Reading a Binding Surface on RsfS, One Swap at a Time

The patch of target covered here is greasy and aromatic, with acidic side chains set among the rings. It belongs to the bacterial ribosomal silencing factor RsfS, a protein that binds the large ribosomal subunit and hinders its joining with the small one. The binder is an antibody Fv, a VH domain paired with a VL domain. Every structure and outcome below is computed, not measured: a structure prediction model folds each complex, and its scoring of the interface supplies the verdict on binding.

Target, RsfS: MKTIDKAKLCLRVVGERKAISPVLLEIGKLSSITDYFLVASGNSSRQVQAIVRHVSTQLKNNGFRLYGIEGEQEGHWVLMDYGDVVIHIFYQPFREFYDIEGLWVEAPRIHPAAPEETESEQ
Starting binder, VH then VL: VH: EVQLVESGGGLVQPGGSLRLSCAASGFTFSSYYMSWVRQAPGKGLEWVANINKNGGSTYYLDSLKGRFTISRDNAKNSLYLQMNSLRAEDTAVYYCARSDSKYYGGFDPWGQGTLVTVSS VL: DIQMTQSPSSLSASVGDRVTITCRASQGITDFLAWYQQKPGKAPKLLLYAASELFSGVPSRFSGSGSGTDFTLTISSLQPEDFATYYCQQADLLSETFGQGTKVEIK

A model of the two together, with the target as the first chain:
């Protein structure tokens, strides 16, 4: 699976739990630390934890290795390291405060509003 | 030079009101969360309130909710604390402080403080 | 609400001593913990952030460690200018909490 397809899968999975304003940042164009950040938020620490559990389950079922997870206990800023994709799930006020997206202003954005293509029709 | 200067402290009777101001200079005020922290004479530091960059979200020490209101005017580079229904235990030096995400929410700088005395 | 408990409340030490101050959270917290120094009549000054990172201009004799519930500030060789009160702070945007302070006095 190409890294972009993995990143888009992560974007869809996060949306399945009503994450707020999910977005992909194409970090690999600007830095060697990873290829993508996925950034999204929840309305509460409890919702953040629920999103994190859902993402963890779905990505494990798709065979993706979780290399590290930080911040899950508090549910304010949870970092999930999948190697070439790093997922950031914030409780909304913490997303605004830390503004990691502002550190990567020049990174191209991918938003979930794009139409899905169905491969079965070919 | 980054600087914060508090004003508006003074002597007030119990049940009275007072409005504190904090003038910011030397940085882009609208890019930062701001905070009030107080210290009663001879006591430790106690957080009072935080406000986000545009003033749309405010957070308070639970015991102060409903009596104190943090606000800001980004056009004037100013932070405010409206204090109502004042009590003797509100006697303290009130500091304004900048909350900086590059220091993971650490406060820098602080103003020099303004004294509020609540006494009959 | 989370309580931050500093230990000791005060201590006496001589110039050159190694000083250790602890800060304990009542529940697990992130490593977003700050340390401040305050001298009488002055505003606090940021010393460390994120549990262990030195603020700009702070001497290397200051260090911090810990995670979860137990955090430590260490002064490796106490200097005359280090006699002050020290505070830890949980930097939780929605509800900040300071420890009660530790006064470091000259012996």
């Amino acid at each position: 699976m190409k890294t972009i397809d993995k990143a888009k899968l992560c974007l869809r999975v996060v949306g399945e739990r009503k994450a707020i304003s999910p977005v992909l940042l194409e970090i690999g164009k600007l830095s060697s630390i990873t290829d993508y950040f996925l950034v999204a938020s929840g309305n509460s620490s409890r919702q953040v934890q629920a999103i994190v559990r859902h993402v963890s389950t779905q990505l494990k079922n798709n065979g993706f290795r979780l290399y590290g997870i930080e911040g899950e206990q508090e549910g304010h800023w949870v970092l999930m390291d999948y190697g070439d994709v790093v997922i950031h799930i914030f409780y909304q006020p913490f997303r605004e405060f830390y503004d990691i997206e502002g550190l990567w202003v020049e990174a191209p954005r991918i938003h979930p509003a794009a139409p899905e293509e169905t491969e079965s029709e070919q | 030079e980054v600087q914060l200067v508090e004003s508006g402290g003074g002597l007030v009777q119990p049940g009275g009101s007072l409005r504190l101001s904090c003038a910011a200079s030397g940085f882009t005020f609208s890019s930062y969360y701001m905070s009030w922290v107080r210290q009663a004479p001879g006591k430790g530091l106690e957080w009072v309130a935080n406000i986000n960059k545009n003033g749309g979200s405010t957070y308070y020490l639970d015991s102060l909710k409903g009596r104190f209101t943090i606000s800001r005017d980004n056009a004037k580079n100013s932070l405010y604390l409206q204090m109502n229904s004042l009590r003797a235990e509100d006697t303290a030096v009130y500091y304004c402080a900048r909350s900086d995400s590059k220091y993971y929410g650490g406060f820098d700088p602080w103003g020099q403080g303004t004294l509020v005395t609540v006494s009959s | 609400d989370i309580q931050m408990t500093q230990s000791p409340s005060s201590l006496s030490a001589s110039v050159g001593d190694r000083v250790t101050i602890t800060c304990r959270a009542s529940q697990g917290i992130t490593d977003f913990l700050a340390w401040y120094q305050q001298k009488p009549g002055k505003a606090p000054k940021l010393l460390l952030y994120a549990a262990s990172e030195l603020f700009s201009g702070v001497p290397s004799r200051f260090s911090g460690s810990g995670s979860g519930t137990d955090f430590t500030l260490t002064i490796s060789s106490l200097q005359p200018e280090d006699f002050a009160t020290y505070y830890c702070q949980q930097a939780d945007l929605l509800s900040e909490t300071f420890g009660q302070g530790t006064k470091v006095e000259i012996k």

Numbering runs sequentially along each chain. In the starting model, VH Tyr33 hydrogen-bonds to target Glu96 and lies against target Phe97. VH Asn52 also hydrogen-bonds to Glu96, while VH Ser101 touches target Phe97 and Tyr98. From the other domain, VL Thr30 hydrogen-bonds to target Glu74, VL Phe32 covers Trp77 and Tyr98, and VL Leu93 and Leu94 sit among Tyr91, Pro93, Phe94 and Phe97. This design is the first baseline, and each mutant is compared with the baseline of its moment.

If p.Asp100Ser went into VH, would the complex with the target be more or less stable? Less stable, by prediction, so the baseline stays. Asp100 is in CDR-H3, where it only grazes target Phe97. With Ser100 the model offers no placement it trusts. The swap removes a negative charge and shortens the side chain, but so light a contact does not explain the loss.

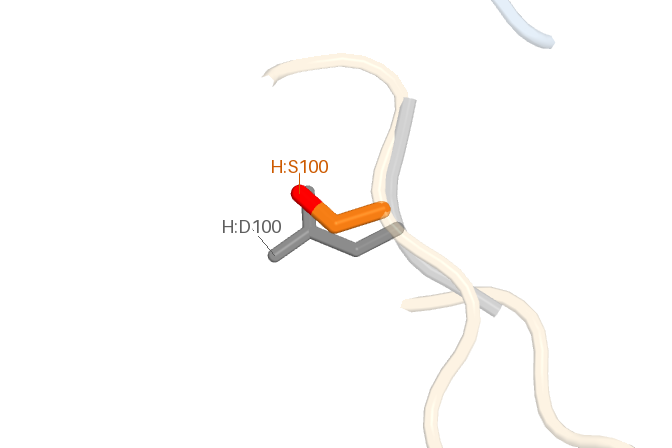
VH p.Asp100Ser, with the old side chain gray and the new one orange; target residues would be blue, but none is close enough to be drawn. These views use one predicted model apiece and draw its polar contacts as dashes; some don't hold up in repeat predictions, and the text doesn't count them.

If we introduced p.Ser99Leu in VH, should we expect the binder to improve? Yes, improvement is predicted, and this mutant becomes the new baseline. Ser99, in CDR-H3, has only a glancing contact with target Phe97; Leu99 lies firmly against it. A hydrogen bond from VL Thr30 to target Glu74 disappears. The likely reason for the gain is that a greasy side chain suits an aromatic ring better than a small polar one does.

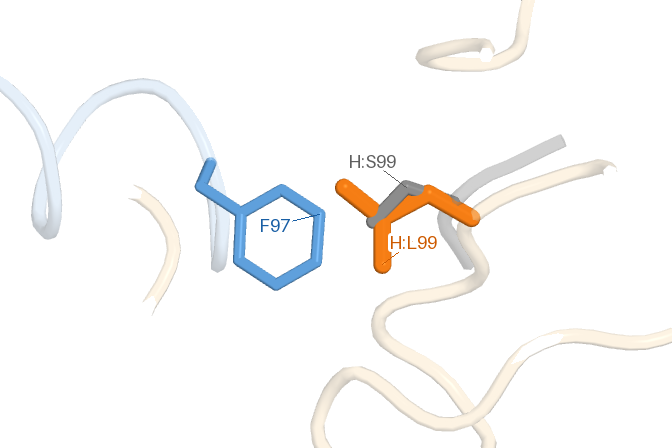
VH p.Ser99Leu beside target Phe97.

Will p.Leu93Val in VL let the binder engage the target more strongly? No, the prediction is for far weaker engagement, and the baseline is kept. Leu93, in CDR-L3, nestles among target Pro93, Phe94 and Phe97. For Val93 the model gives no reliable pose. Valine is also greasy, but it is smaller and branches closer to the backbone, so it probably fills this spot less well.

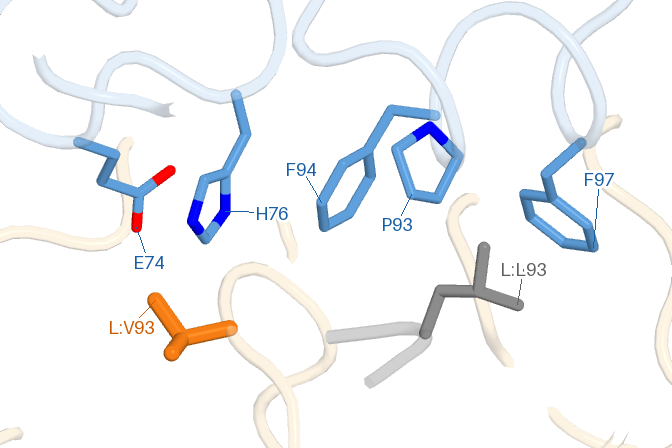
VL p.Leu93Val, laid onto the earlier design's pose, near target Pro93, Phe94 and Phe97.

If p.Gly28Thr went into VL, would the complex be more or less stable? About equally stable, according to the model, so the swap is not carried forward. Gly28, in CDR-L1, brushes target Glu74. Thr28 rests on target Gln73 instead, and nearby VL Thr30 regains a hydrogen bond to Glu74. These extra contacts bring no predicted benefit, perhaps because they are polar touches away from the aromatic patch.

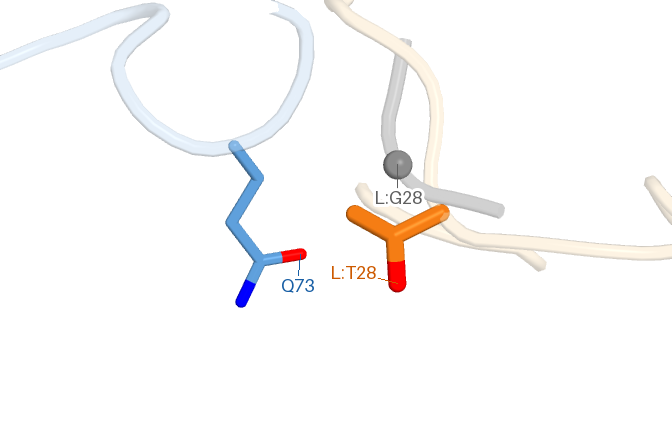
VL p.Gly28Thr beside target Gln73.

If we introduced p.Tyr33Arg in VH, should we expect the binder to improve? No, a steep decline is predicted, and the baseline stands. Tyr33, in CDR-H1, now hydrogen-bonds to the backbone of target Phe97 and lies against its side chain. Arg33 leaves the model without a dependable pose. Arginine's positive charge might seem welcome near target Glu96, but the swap gives up the aromatic ring that meets Phe97, and that is the likelier cause.

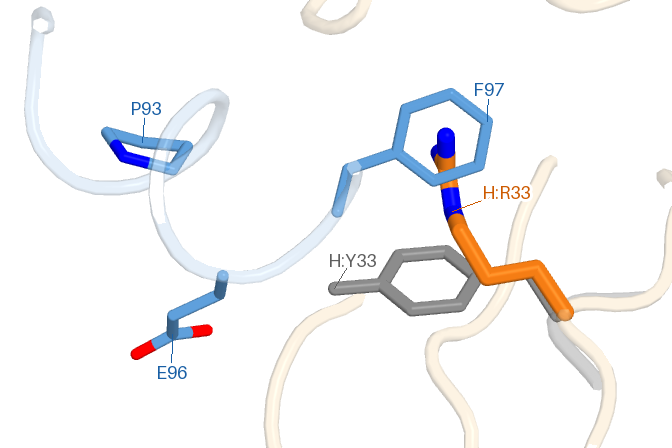
VH p.Tyr33Arg, laid onto the earlier design's pose, near target Pro93, Glu96 and Phe97.

Will p.Tyr104Val in VH let the binder engage the target more strongly? No, much less strongly, the model predicts, and the baseline is unchanged. Tyr104 is in CDR-H3 and makes only slight contact with target Tyr98. With Val104 the pose is no longer trustworthy. An aromatic ring and its hydroxyl are lost, yet the small contact cannot account for so large a fall; the residue may matter more to the loop itself.

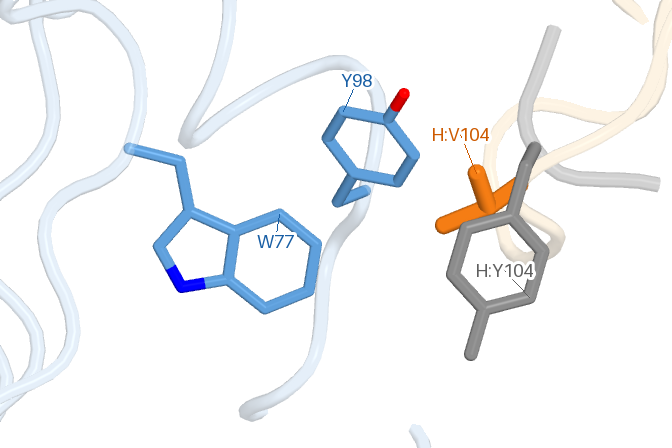
VH p.Tyr104Val, laid onto the earlier design's pose, near target Trp77 and Tyr98.

If p.Leu94Val went into VL, would the complex be more or less stable? Far less stable, by prediction, so the baseline remains. Leu94, in CDR-L3, reaches target Tyr91, Pro93 and Phe94. Val94 keeps only Phe94. The smaller side chain probably covers too little of this greasy surface.

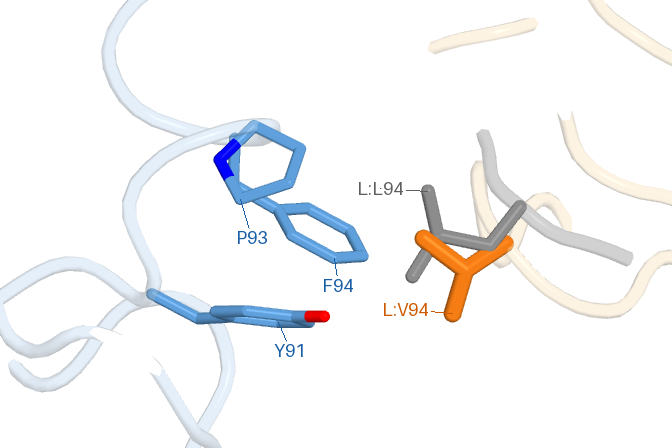
VL p.Leu94Val beside target Tyr91, Pro93 and Phe94.

If we introduced p.Tyr104Ile in VH, should we expect the binder to improve? No, a large decline is expected, and the swap is dropped. This is the CDR-H3 position that lightly meets target Tyr98, and Ile104 again yields no pose to rely on. Isoleucine is bulkier than valine but equally lacking in a ring and a hydroxyl, which suggests that added greasy bulk does not replace what tyrosine provides.

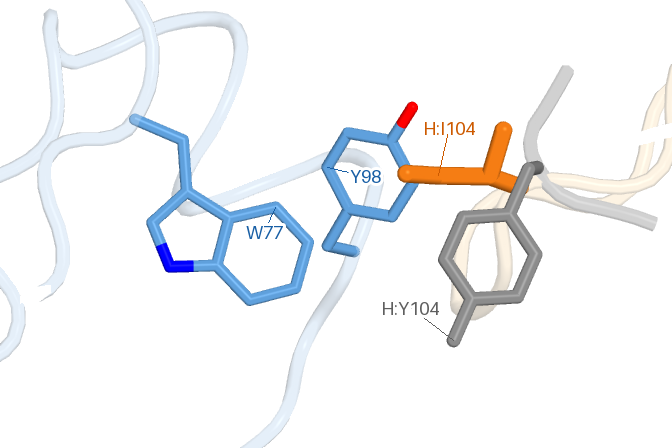
VH p.Tyr104Ile, laid onto the earlier design's pose, near target Trp77 and Tyr98.

Will p.Leu99Phe in VH let the binder engage the target more strongly? No, far less strongly in the model's view, so Leu99 stays in the baseline. Leu99 lies against target Phe97, and a second ring there might look attractive. Instead, the model cannot settle on a pose for Phe99. The larger, flatter side chain may not fit, though the contacts alone do not show why.

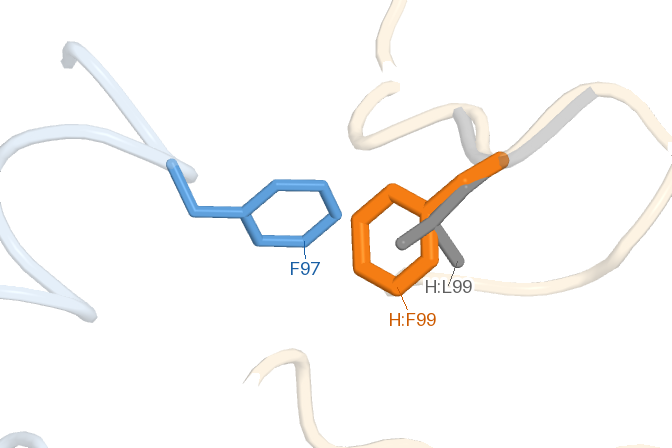
VH p.Leu99Phe, laid onto the earlier design's pose, near target Phe97.

If p.Gly105Leu went into VH, would the complex be more or less stable? Much less stable, the model predicts, and the baseline holds. Gly105, in CDR-H3, skims target Phe97 and Tyr98. Leu105 comes with no credible placement. Glycine has no side chain beyond a hydrogen, so leucine probably brings bulk where there is little room.

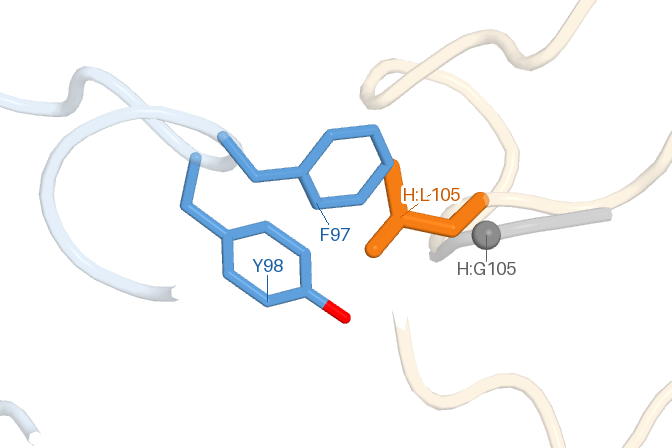
VH p.Gly105Leu, laid onto the earlier design's pose, near target Phe97 and Tyr98.

If we introduced p.Leu93Ile in VL, should we expect the binder to improve? No, expect a severe decline, on the model's evidence; the baseline keeps Leu93. That leucine touches target Pro93, Phe94 and Phe97, whereas Ile93 gives no pose worth reading. Isoleucine matches leucine in size and greasiness, so neither explains the drop. Its different branching, closer to the backbone as in valine, is a plausible reason.

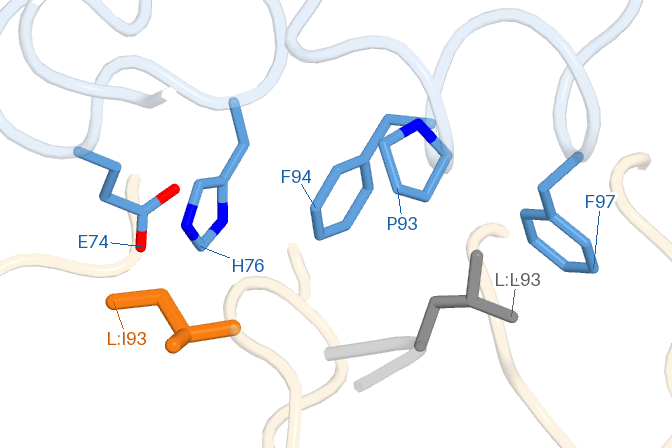
VL p.Leu93Ile, laid onto the earlier design's pose, near target Pro93, Phe94 and Phe97.

Will p.Ser101Ile in VH let the binder engage the target more strongly? No, the predicted engagement is far weaker, and the baseline is retained. Ser101, in CDR-H3, rests against target Phe97 and Tyr98. Ile101 loses any confident placement. A greasy side chain might be expected to suit two aromatic neighbors, but isoleucine is much larger than serine and may crowd them.

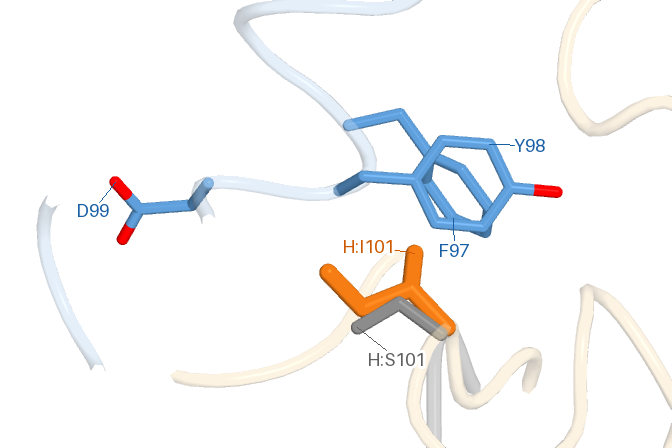
VH p.Ser101Ile, laid onto the earlier design's pose, near target Phe97, Tyr98 and Asp99.

If p.Tyr33Trp went into VH, would the complex be more or less stable? More stable, by prediction, and this mutant becomes the new baseline. Tyr33 lies against target Phe97 and hydrogen-bonds to its backbone. Trp33 covers Pro93, Glu96 and Phe97 and hydrogen-bonds to Glu96. Around it, VH Lys53 gains contact with Glu96 and a hydrogen bond to its backbone, VL Asp92 gains a hydrogen bond to target His76, and VL Leu93 lets go of Pro93. The larger aromatic surface is a likely source of the gain.

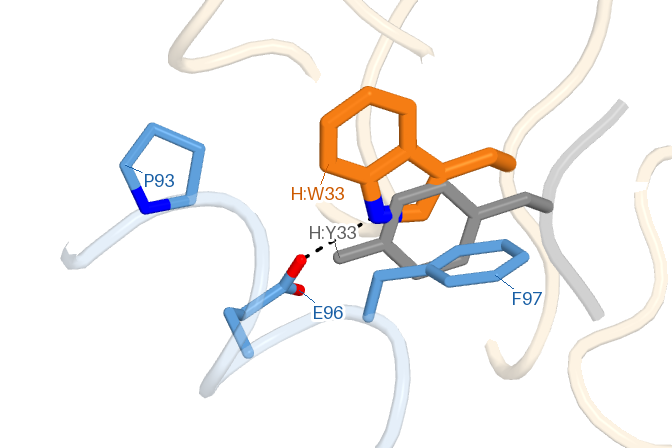
VH p.Tyr33Trp beside target Pro93, Glu96 and Phe97.

If we introduced p.Asn52Phe in VH, should we expect the binder to improve? No, the model points to a sharp decline, so the baseline stays. Asn52, in CDR-H2, now makes only marginal contact with target Glu96, and Phe52 has no pose that can be trusted. A bulky, greasy ring is probably a poor neighbor for an acidic side chain.

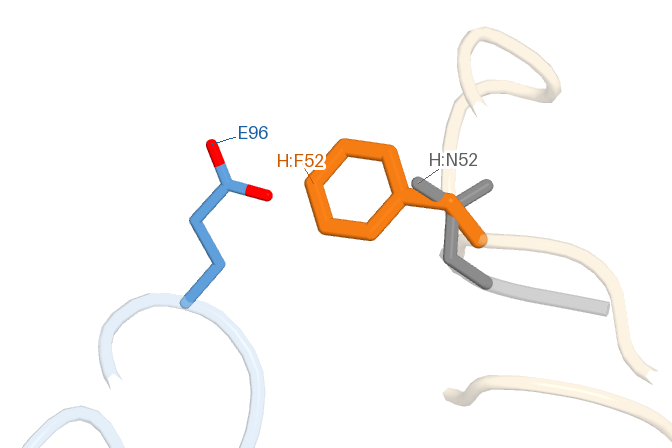
VH p.Asn52Phe near target Glu96.

Will p.Leu93Phe in VL let the binder engage the target more strongly? No, far less strongly, the model predicts, and Leu93 is kept. Leu93 now meets target Phe94 and Phe97; Phe93 meets both and Pro93 too. VH Asn52 gains a hydrogen bond to Glu96, and VH Lys53 a salt bridge with Asp99. Meanwhile Trp33 loses its contact with Pro93 and its hydrogen bond to Glu96, and Lys53 loses its bond to the Glu96 backbone. The larger ring may disturb the Trp33 arrangement, but the contact list does not settle it.

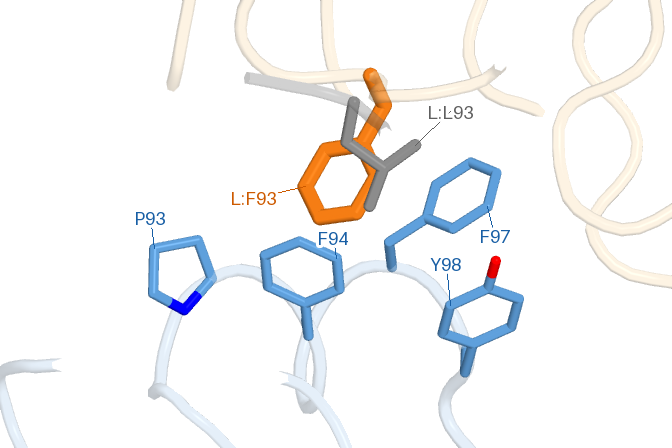
VL p.Leu93Phe beside target Pro93, Phe94, Phe97 and Tyr98.

The best design overall is therefore the baseline carrying VH p.Ser99Leu and p.Tyr33Trp. It is predicted to bind far better than the starting binder, with moderate confidence in its modelled interface.

Final binder, VH then VL: VH: EVQLVESGGGLVQPGGSLRLSCAASGFTFSSYWMSWVRQAPGKGLEWVANINKNGGSTYYLDSLKGRFTISRDNAKNSLYLQMNSLRAEDTAVYYCARLDSKYYGGFDPWGQGTLVTVSS VL: DIQMTQSPSSLSASVGDRVTITCRASQGITDFLAWYQQKPGKAPKLLLYAASELFSGVPSRFSGSGSGTDFTLTISSLQPEDFATYYCQQADLLSETFGQGTKVEIK

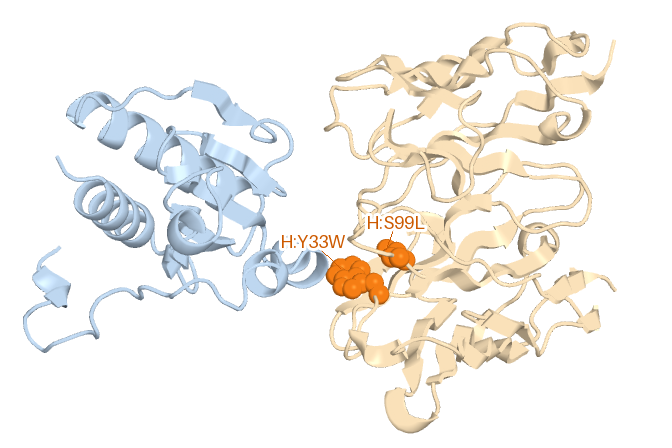
The whole final complex, with the target pale blue, the binder pale orange, and the side chains that differ from the start shown as orange spheres.

What does this target want from a binder? The predictions favor a broad aromatic side chain at VH position 33, over target Pro93, Glu96 and Phe97: tryptophan ahead of tyrosine, with arginine a poor choice. At VH 99, facing Phe97, they favor leucine over both serine and phenylalanine. The rest of CDR-H3 tolerates little: Asp100, Ser101, Tyr104 and Gly105 each outscore every replacement tried, so added greasy bulk is best avoided at 101 and 105, and the tyrosine is best kept at 104. At VH 52, beside Glu96, asparagine is preferred to phenylalanine. In VL, leucine is favored at 93 and 94, against Pro93, Phe94 and their neighbors; valine fails at both, and isoleucine and phenylalanine fail at 93. VL 28 matters little, as glycine and threonine score alike. The broader lesson is that greasy contact with the aromatic patch helps only where the shape fits, and that gaining contacts does not guarantee a better prediction.